# A nanobody against a Trichoplax CARD domain-containing protein

An aspartate on one of the target's helices stands out at this site, with an arginine and two aromatic rings of the starting nanobody gathered around it. The target is a CARD domain-containing protein from Trichoplax, and the sequence shown may be just one domain of it.

Target sequence: MVLSKYITDIIDKEYPQILSDVPLVDIVFDLRSIGLISDDEVDKLKDGCQSNKERIFHFIKILKSRSDDNYFQFCCILKDSQVTHIQDLGRKLEIEANASRNERDNLTSRNQATSSRTKASKSNI

Starting nanobody: QVQLVESGGGLVQAEGSLRLSCLVSGDLFDNALLGWYRQAPGKQREFVARIASSGSTRYADSVRGRFTISKDNSKKTLYLQMGSLQPEDTAVYYCRLLSEQEYWGQGTQVTVSS

Here is the predicted structure of the unmutated complex.
Amino acid sequence: MVLSKYITDIIDKEYPQILSDVPLVDIVFDLRSIGLISDDEVDKLKDGCQSNKERIFHFIKILKSRSDDNYFQFCCILKDSQVTHIQDLGRKLEIEANASRNERDNLTSRNQATSSRTKASKSNI
Amino acid sequence: QVQLVESGGGLVQAEGSLRLSCLVSGDLFDNALLGWYRQAPGKQREFVARIASSGSTRYADSVRGRFTISKDNSKKTLYLQMGSLQPEDTAVYYCRLLSEQEYWGQGTQVTVSS
């Protein structure tokens, strides 16, 4: 399964900040625990890369090959950090994705006639 | 239609213990990323603990060793066992379920007196 295009666009747009701020070595086991990366991919990301640029490049390829669920879970792992600029990146990535998803869903509803609104709770930020 | 309902909050003396529960209705519990968060007055909501579908757990440094997150898939219930409570743990505690969307409970107040 692959990411939705609107998420892939966000990743490409935010690549410089992802390269700068994502503490990949520190979160690799969190990523494994949610099934975003495999055991072999843990080994690659920890020990098999010559630079952080290479590490992030491989991670982005993996992330783009996973589900939208995995993307939002990755954002959550970042938001849960105690380091402020990492938290801020996680919030930013999530907010952009939610906004783009909501815009897509609204256009779909308008094109297919009105349906009932959902009452699901939203983020508190 | 996912609903999350927290319970178990209350007033407790410092060094005391509480156990929070979060009952989840709907189909998403077993495979979701579940967590506890808290918000003290005038502060942003902060991460406390999370548990992945695999059972792997993570904790904020401020609660590590004092709090334990767990879940019971048969009861669709997420737990937070809080020990060695301090006044700085005073907050509204929220449970969260994350799948493609984020679902939050209403919160339960925890107040730790000196």
């Amino acid at each position: 399964m692959v990411l939705s295009k609107y998420i892939t666009d966000i990743i490409d747009k935010e690549y410089p900040q992802i390269l700068s701020d994502v503490p990949l070595v520190d979160i690799v086991f969190d990523l494994r625990s949610i099934g975003l990366i495999s055991d072999d991919e843990v080994d690659k990301l920890k020990d098999g890369c010559q630079s952080n640029k290479e590490r992030i490049f491989h991670f982005i390829k993996i992330l783009k090959s996973r589900s939208d669920d995995n993307y939002f879970q990755f954002c959550c792992i970042l938001k849960d950090s105690q380091v402020t600029h990492i938290q801020d990146l996680g919030r930013k990535l999530e907010i952009e994705a939610n906004a783009s998803r909501n815009e897509r869903d609204n256009l779909t509803s308008r094109n297919q006639a009105t349906s009932s609104r959902t009452k699901a709770s939203k983020s508190n930020i | 239609q996912v609903q999350l309902v927290e319970s178990g909050g209350g007033l407790v003396q410092a060094e005391g213990s509480l156990r929070l529960s979060c009952l989840v209705s709907g189909d998403l519990f077993d495979n979701a990323l579940l967590g506890w968060y808290r918000q003290a007055p005038g502060k942003q909501r902060e991460f406390v603990a999370r548990i992945a579908s695999s059972g792997s757990t993570r904790y904020a440094d401020s609660v590590r060793g004092r709090f334990t997150i767990s879940k019971d898939n048969s009861k669709k219930t997420l737990y937070l066992q809080m020990g060695s409570l301090q006044p700085e743990d005073t907050a509204v505690y929220y449970c969260r379920l994350l799948s493609e969307q984020e679902y939050w409970g209403q919160g339960t107040q925890v107040t730790v007196s000196s």

All structures and binding outcomes here come from prediction rather than experiment. Numbering runs sequentially along each chain and follows no antibody scheme. Each mutant is compared with the reference, the best design up to that point.

The binder's CDR2 faces the target's D30 and S33, and its R50, Y37 and F47 surround that aspartate, D80. Binder L33 in CDR1 and L98 in CDR3 rest against target Q73 and C76, while the rest of CDR3 reaches toward D69, K79 and R101.

## CDR2 and the CDR3 turn

What happens with S to R at position 56 and Q to D at position 101? Predicted binding is reduced. Binder S56 only grazes target S33, and binder Q101 only grazes target R101. An aspartate might seem a good partner for that arginine, but the mutant has no reliable docked structure, and these faint contacts do not explain the loss.

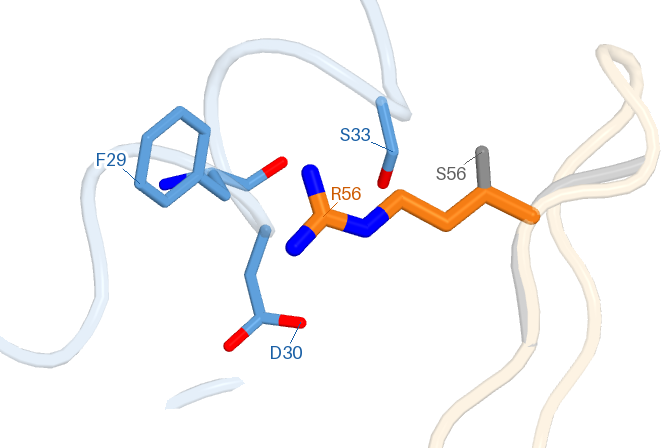
S to R at position 56, overlaid on the reference pose near target F29, D30 and S33, with the old side chain gray, the new one orange and target residues blue. The close-ups each come from a single predicted structure, whose polar contacts are dashed; the discussion ignores those that don't recur across predictions.

How does the binder fare with R to S at position 50 and S to F at position 99? The predicted effect is strongly negative. Binder R50 forms salt bridges to target D30 and D80 and lies against I77, a span serine cannot cover. The phenylalanine adds bulk where binder S99 just brushes target D69 and F72. Either mutation could be why the model finds no convincing complex.

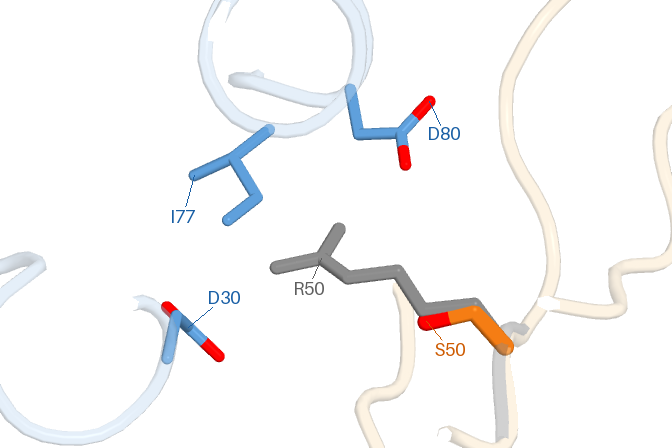
R to S at position 50, overlaid on the reference pose with target D30, I77 and D80.

What about R to G at position 58 with Q to N at position 101? The pair is predicted to weaken binding, and its placement becomes uncertain. Binder R58 leans on target D30 and pairs with its charge, which glycine cannot do. That seems a likelier cause than shortening the glutamine near target R101, though this mutant cannot separate the two.

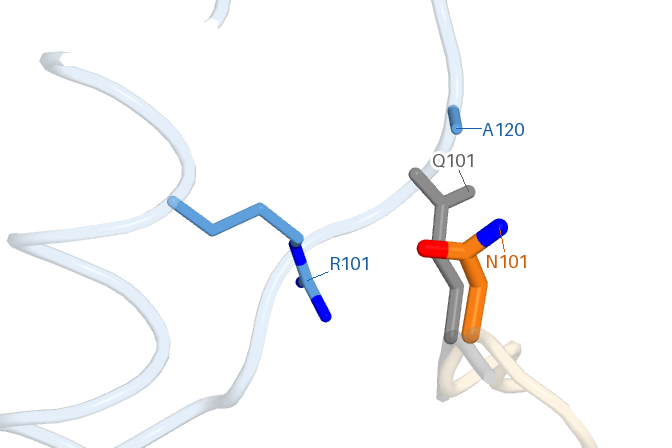
Q to N at position 101, overlaid on the reference pose with target R101 and A120.

## The patch around target Q73 and C76

What does L to T at position 98 do? Predicted binding is greatly improved. The leucine rests on target F72, Q73 and C76. Threonine keeps the latter two and adds a backbone hydrogen bond to Q73. Elsewhere, the backbone of binder N31 also bonds to Q73 and binder R96 gains a salt bridge to target D80, while binder R58 stops leaning on target D30 but keeps its salt bridge. The smaller side chain may let the loops settle closer to the helix. This mutant becomes the reference.

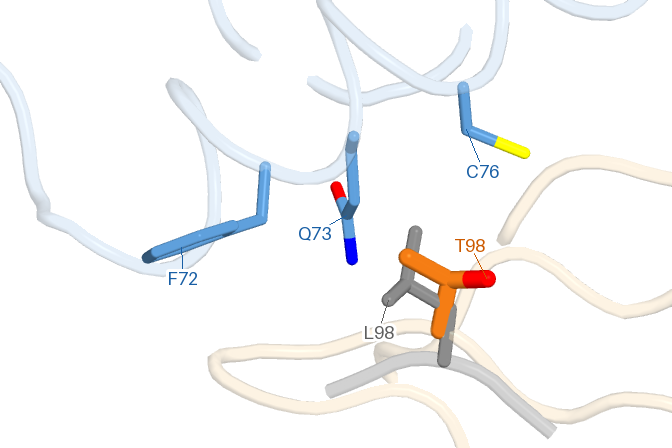
L to T at position 98, with target F72, Q73 and C76.

And L to H at position 33? The predicted effect is large and negative. In the reference, the leucine sits against target Q73 and C76. Histidine gives no dependable binding arrangement, perhaps because a flat, polar ring fits poorly where a branched hydrocarbon lay.

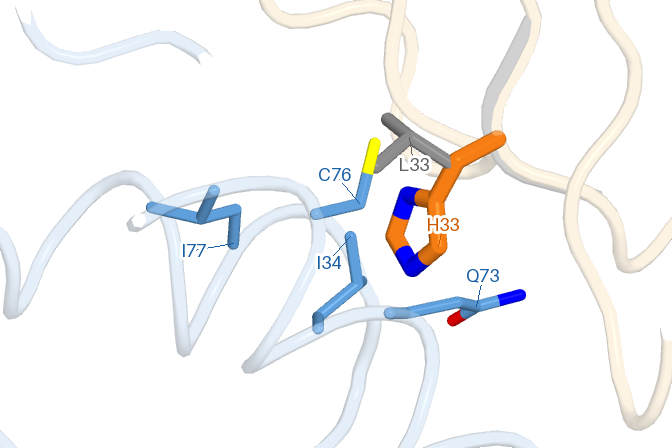
L to H at position 33, overlaid on the reference pose with target I34, Q73, C76 and I77.

How does L to M at position 33 compare? Predicted binding is reduced. Methionine still touches target Q73 and C76, but the backbone hydrogen bond from binder N31 to Q73 disappears. Both side chains are hydrophobic, so leucine's shape probably matters too, possibly by holding CDR1 in position.

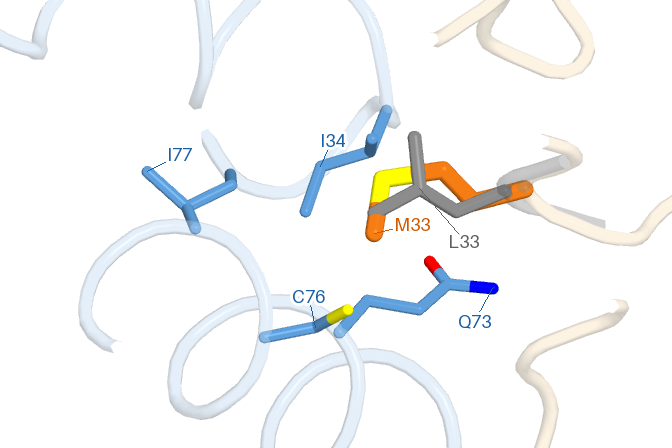
L to M at position 33, with target I34, Q73, C76 and I77.

## The edges of the site

What follows from D to S at position 30 and E to A at position 100? Together they are predicted to strengthen binding. Binder position 30 has no lasting target contact either way. Binder E100 holds a negative charge near target D68 and D69, and alanine removes it while keeping the backbone hydrogen bonds to target D69 and R101. Relief of repulsion is a plausible reason, but neither mutation is tested alone. Both pass into the new reference.

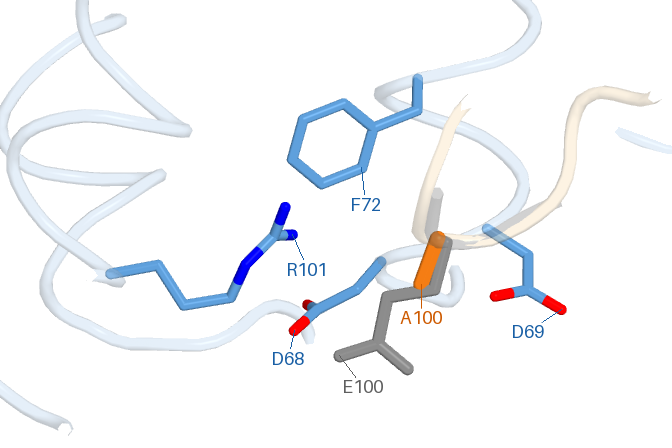
E to A at position 100, with target D68, D69, F72 and R101.

On this reference, what do R to G at position 58 and Q to N at position 101 do? Predicted binding is sharply reduced. Binder N101 gains a hydrogen bond to target R101, but G58 gives up the salt bridge to target D30, and binder R50 slips off target I77. The new bond apparently cannot make up for a loosened CDR2.

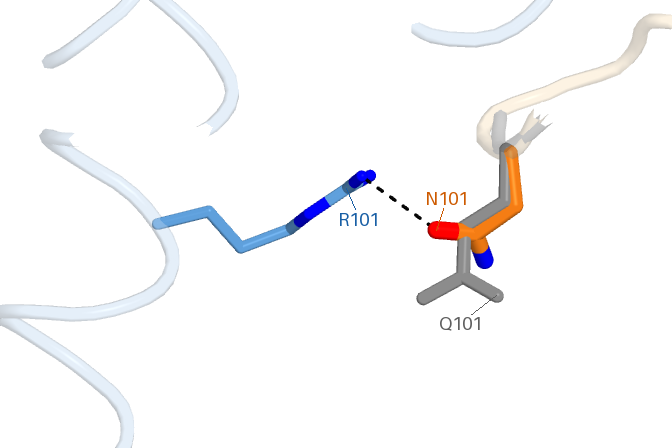
Q to N at position 101, with target R101.

What is the effect of S to F at position 53 with E to D at position 102? It is predicted to be strongly negative, and no trustworthy complex emerges. Binder S53 skims target S33 and I34, where a phenyl ring may not fit. Binder E102 forms a salt bridge to target K79 while lying near the like-charged E94. A shorter aspartate might fall short of the lysine, so either mutation could be responsible.

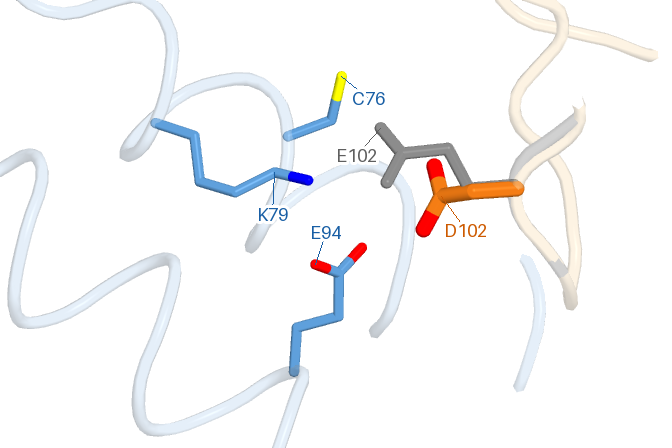
E to D at position 102, overlaid on the reference pose with target C76, K79 and E94.

What does Q to N at position 101 do by itself? Predicted binding is essentially unchanged, and the reference stays. Asparagine turns a glancing contact with target R101 into a hydrogen bond, while binder L33 loses touch with target I34. Since this mutation is neutral alone, the large predicted loss when it accompanies G58 points to the removal of binder R58.

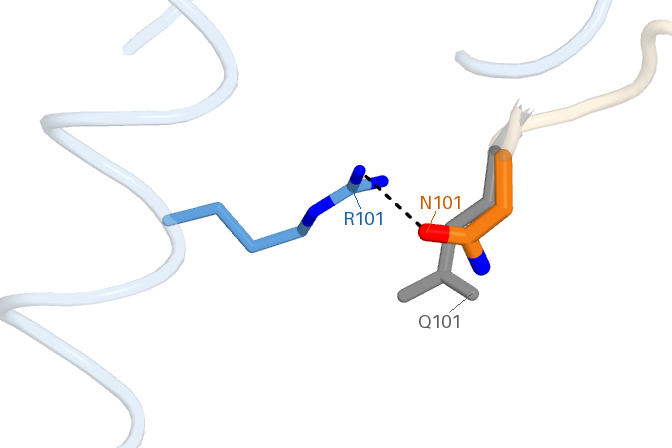
Q to N at position 101, shown beside target R101.

And S to G at position 56 together with Q to N at position 101? The predicted effect is positive. Binder N101 again bonds to target R101, and G56, like the serine, hardly meets target S33. Binder R58 gains a hydrogen bond to the backbone of target D26, while binder T98 loses a contact with target F72. Asparagine alone is neutral, so glycine appears to make the difference, perhaps by letting CDR2 flex and R58 reach farther. The reference now takes on both mutations.

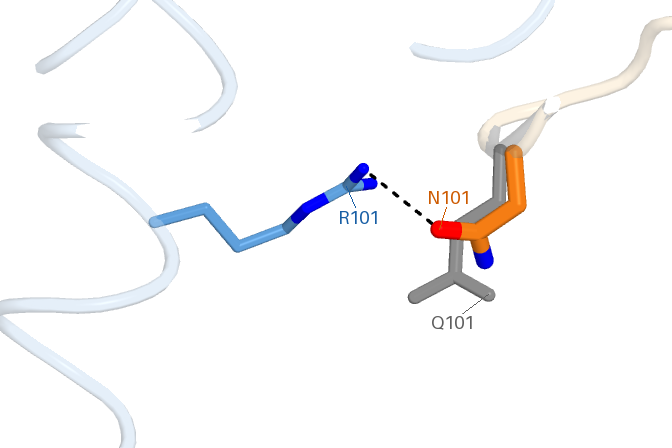
Q to N at position 101, with the target's R101 alongside.

## CDR3 and its neighbours along the helices

What comes of R to P at position 96 and N to V at position 101? Predicted binding is greatly reduced, with no well-defined docking. Proline cannot reproduce binder R96's salt bridge to target D80 and may distort the base of CDR3. Valine cannot make asparagine's side-chain hydrogen bond to target R101. The proline is the stronger suspect, although it is not tested separately.

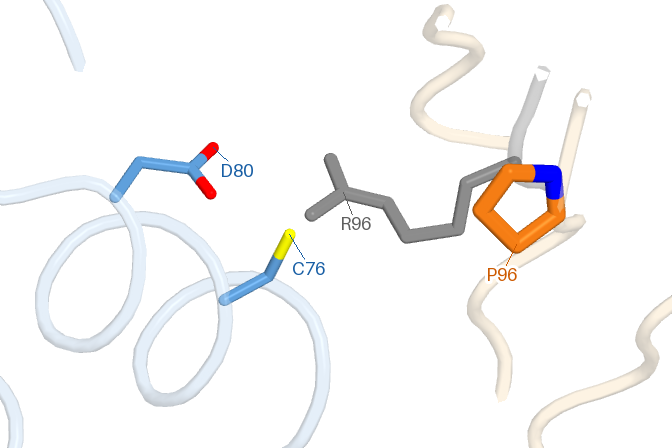
R to P at position 96, overlaid on the reference pose with target C76 and D80.

How about R to H at position 58 and A to K at position 100? The predicted effect is neutral, so neither is kept. Histidine replaces the salt bridge to target D30 with a hydrogen bond and loses the bond to target D26. Lysine lies along target D68 and D69 and retains the backbone bonds to D69 and R101, but forms no salt bridge. Both mutations may be harmless, or a gain may offset a loss.

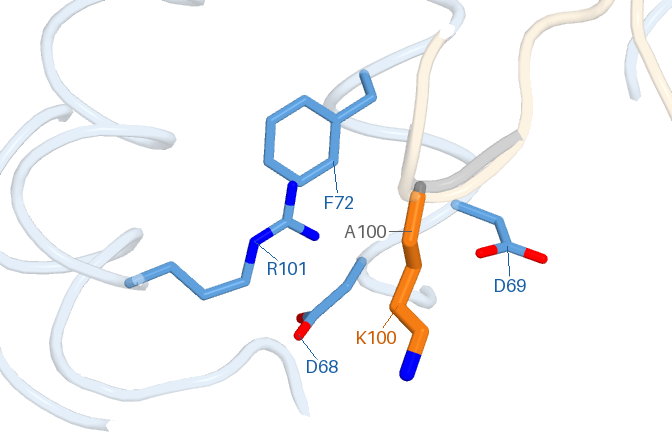
A to K at position 100, with target D68, D69, F72 and R101.

What happens with L to Y at position 33 and T to K at position 98? They are predicted to weaken binding severely, leaving its geometry unresolved. Binder L33 and T98 both sit against target Q73 and C76, with L33 also touching I34. A large ring and a long, charged chain probably crowd this shared patch, though their separate effects are unknown.

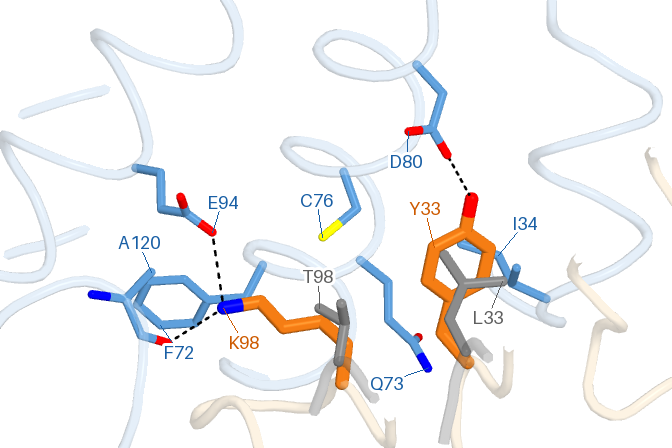
L to Y at position 33 and T to K at position 98, overlaid on the reference pose with target I34, F72, Q73, C76 and D80.

Where do A to L at position 100 and N to L at position 101 lead? Predicted binding is about the same, and the reference stands. Binder L100 rests on target D68 and F72 and keeps the backbone bond to D69. The hydrogen bonds from both positions to target R101 are gone, and binder L101 only brushes it. Added packing may compensate, or those bonds may be worth little.

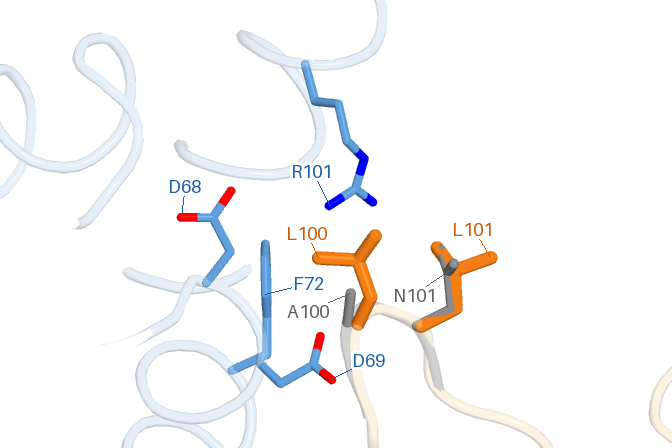
A to L at position 100 and N to L at position 101, with target D68, D69, F72 and R101.

What about L to M at position 33 with S to Y at position 99? The predicted effect is strongly negative, and the model cannot place the mutant with confidence. Methionine, already unfavorable alone on an earlier reference, replaces the leucine against target I34, Q73 and C76. Binder S99 lightly touches target D69, F72 and Q73, and tyrosine may be too large there.

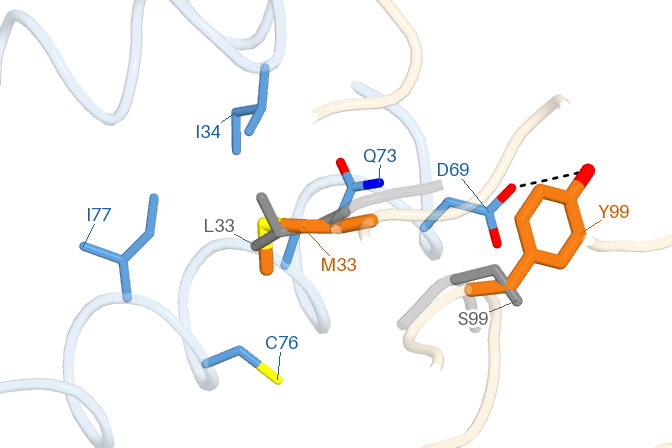
L to M at position 33 and S to Y at position 99, overlaid on the reference pose with target I34, D69, Q73, C76 and I77.

## The whole interface

The best design overall carries D to S at position 30, S to G at position 56, L to T at position 98, E to A at position 100 and Q to N at position 101. Its predicted binding is greatly improved over the start, and its interface is modelled with confidence.

Final nanobody: QVQLVESGGGLVQAEGSLRLSCLVSGDLFSNALLGWYRQAPGKQREFVARIASSGGTRYADSVRGRFTISKDNSKKTLYLQMGSLQPEDTAVYYCRLTSANEYWGQGTQVTVSS

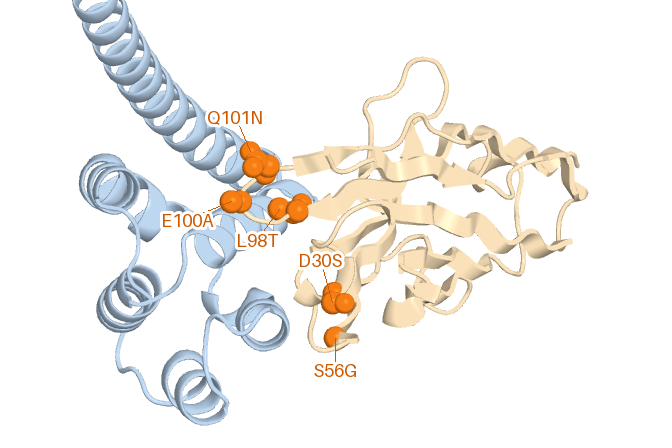
The final complex, with the target pale blue, the binder pale orange and side chains that differ from the start as orange spheres.

The predictions favor positive charge facing the target's aspartates: binder R50 between D30 and D80, R58 at D30, and R96 at D80, where framework Y37 and F47 also sit. Histidine at 58 is tolerated alongside lysine at 100, but glycine is costly. Against target Q73 and C76, they favor leucine at binder position 33 and the compact threonine at 98, which gives the clearest single gain.

At the margins, they favor glycine at binder position 56, alongside N101, and retaining E102 opposite target K79. Position 100 bonds through its backbone and accepts alanine, lysine or leucine in the combinations tried, while an acid beside target D68 and D69 seems best avoided. Position 101 appears fairly permissive. The predictions disfavor histidine or methionine at 33 and, with less certainty because the mutations come in pairs, proline at 96 and bulky side chains at 33, 53, 56, 98 and 99.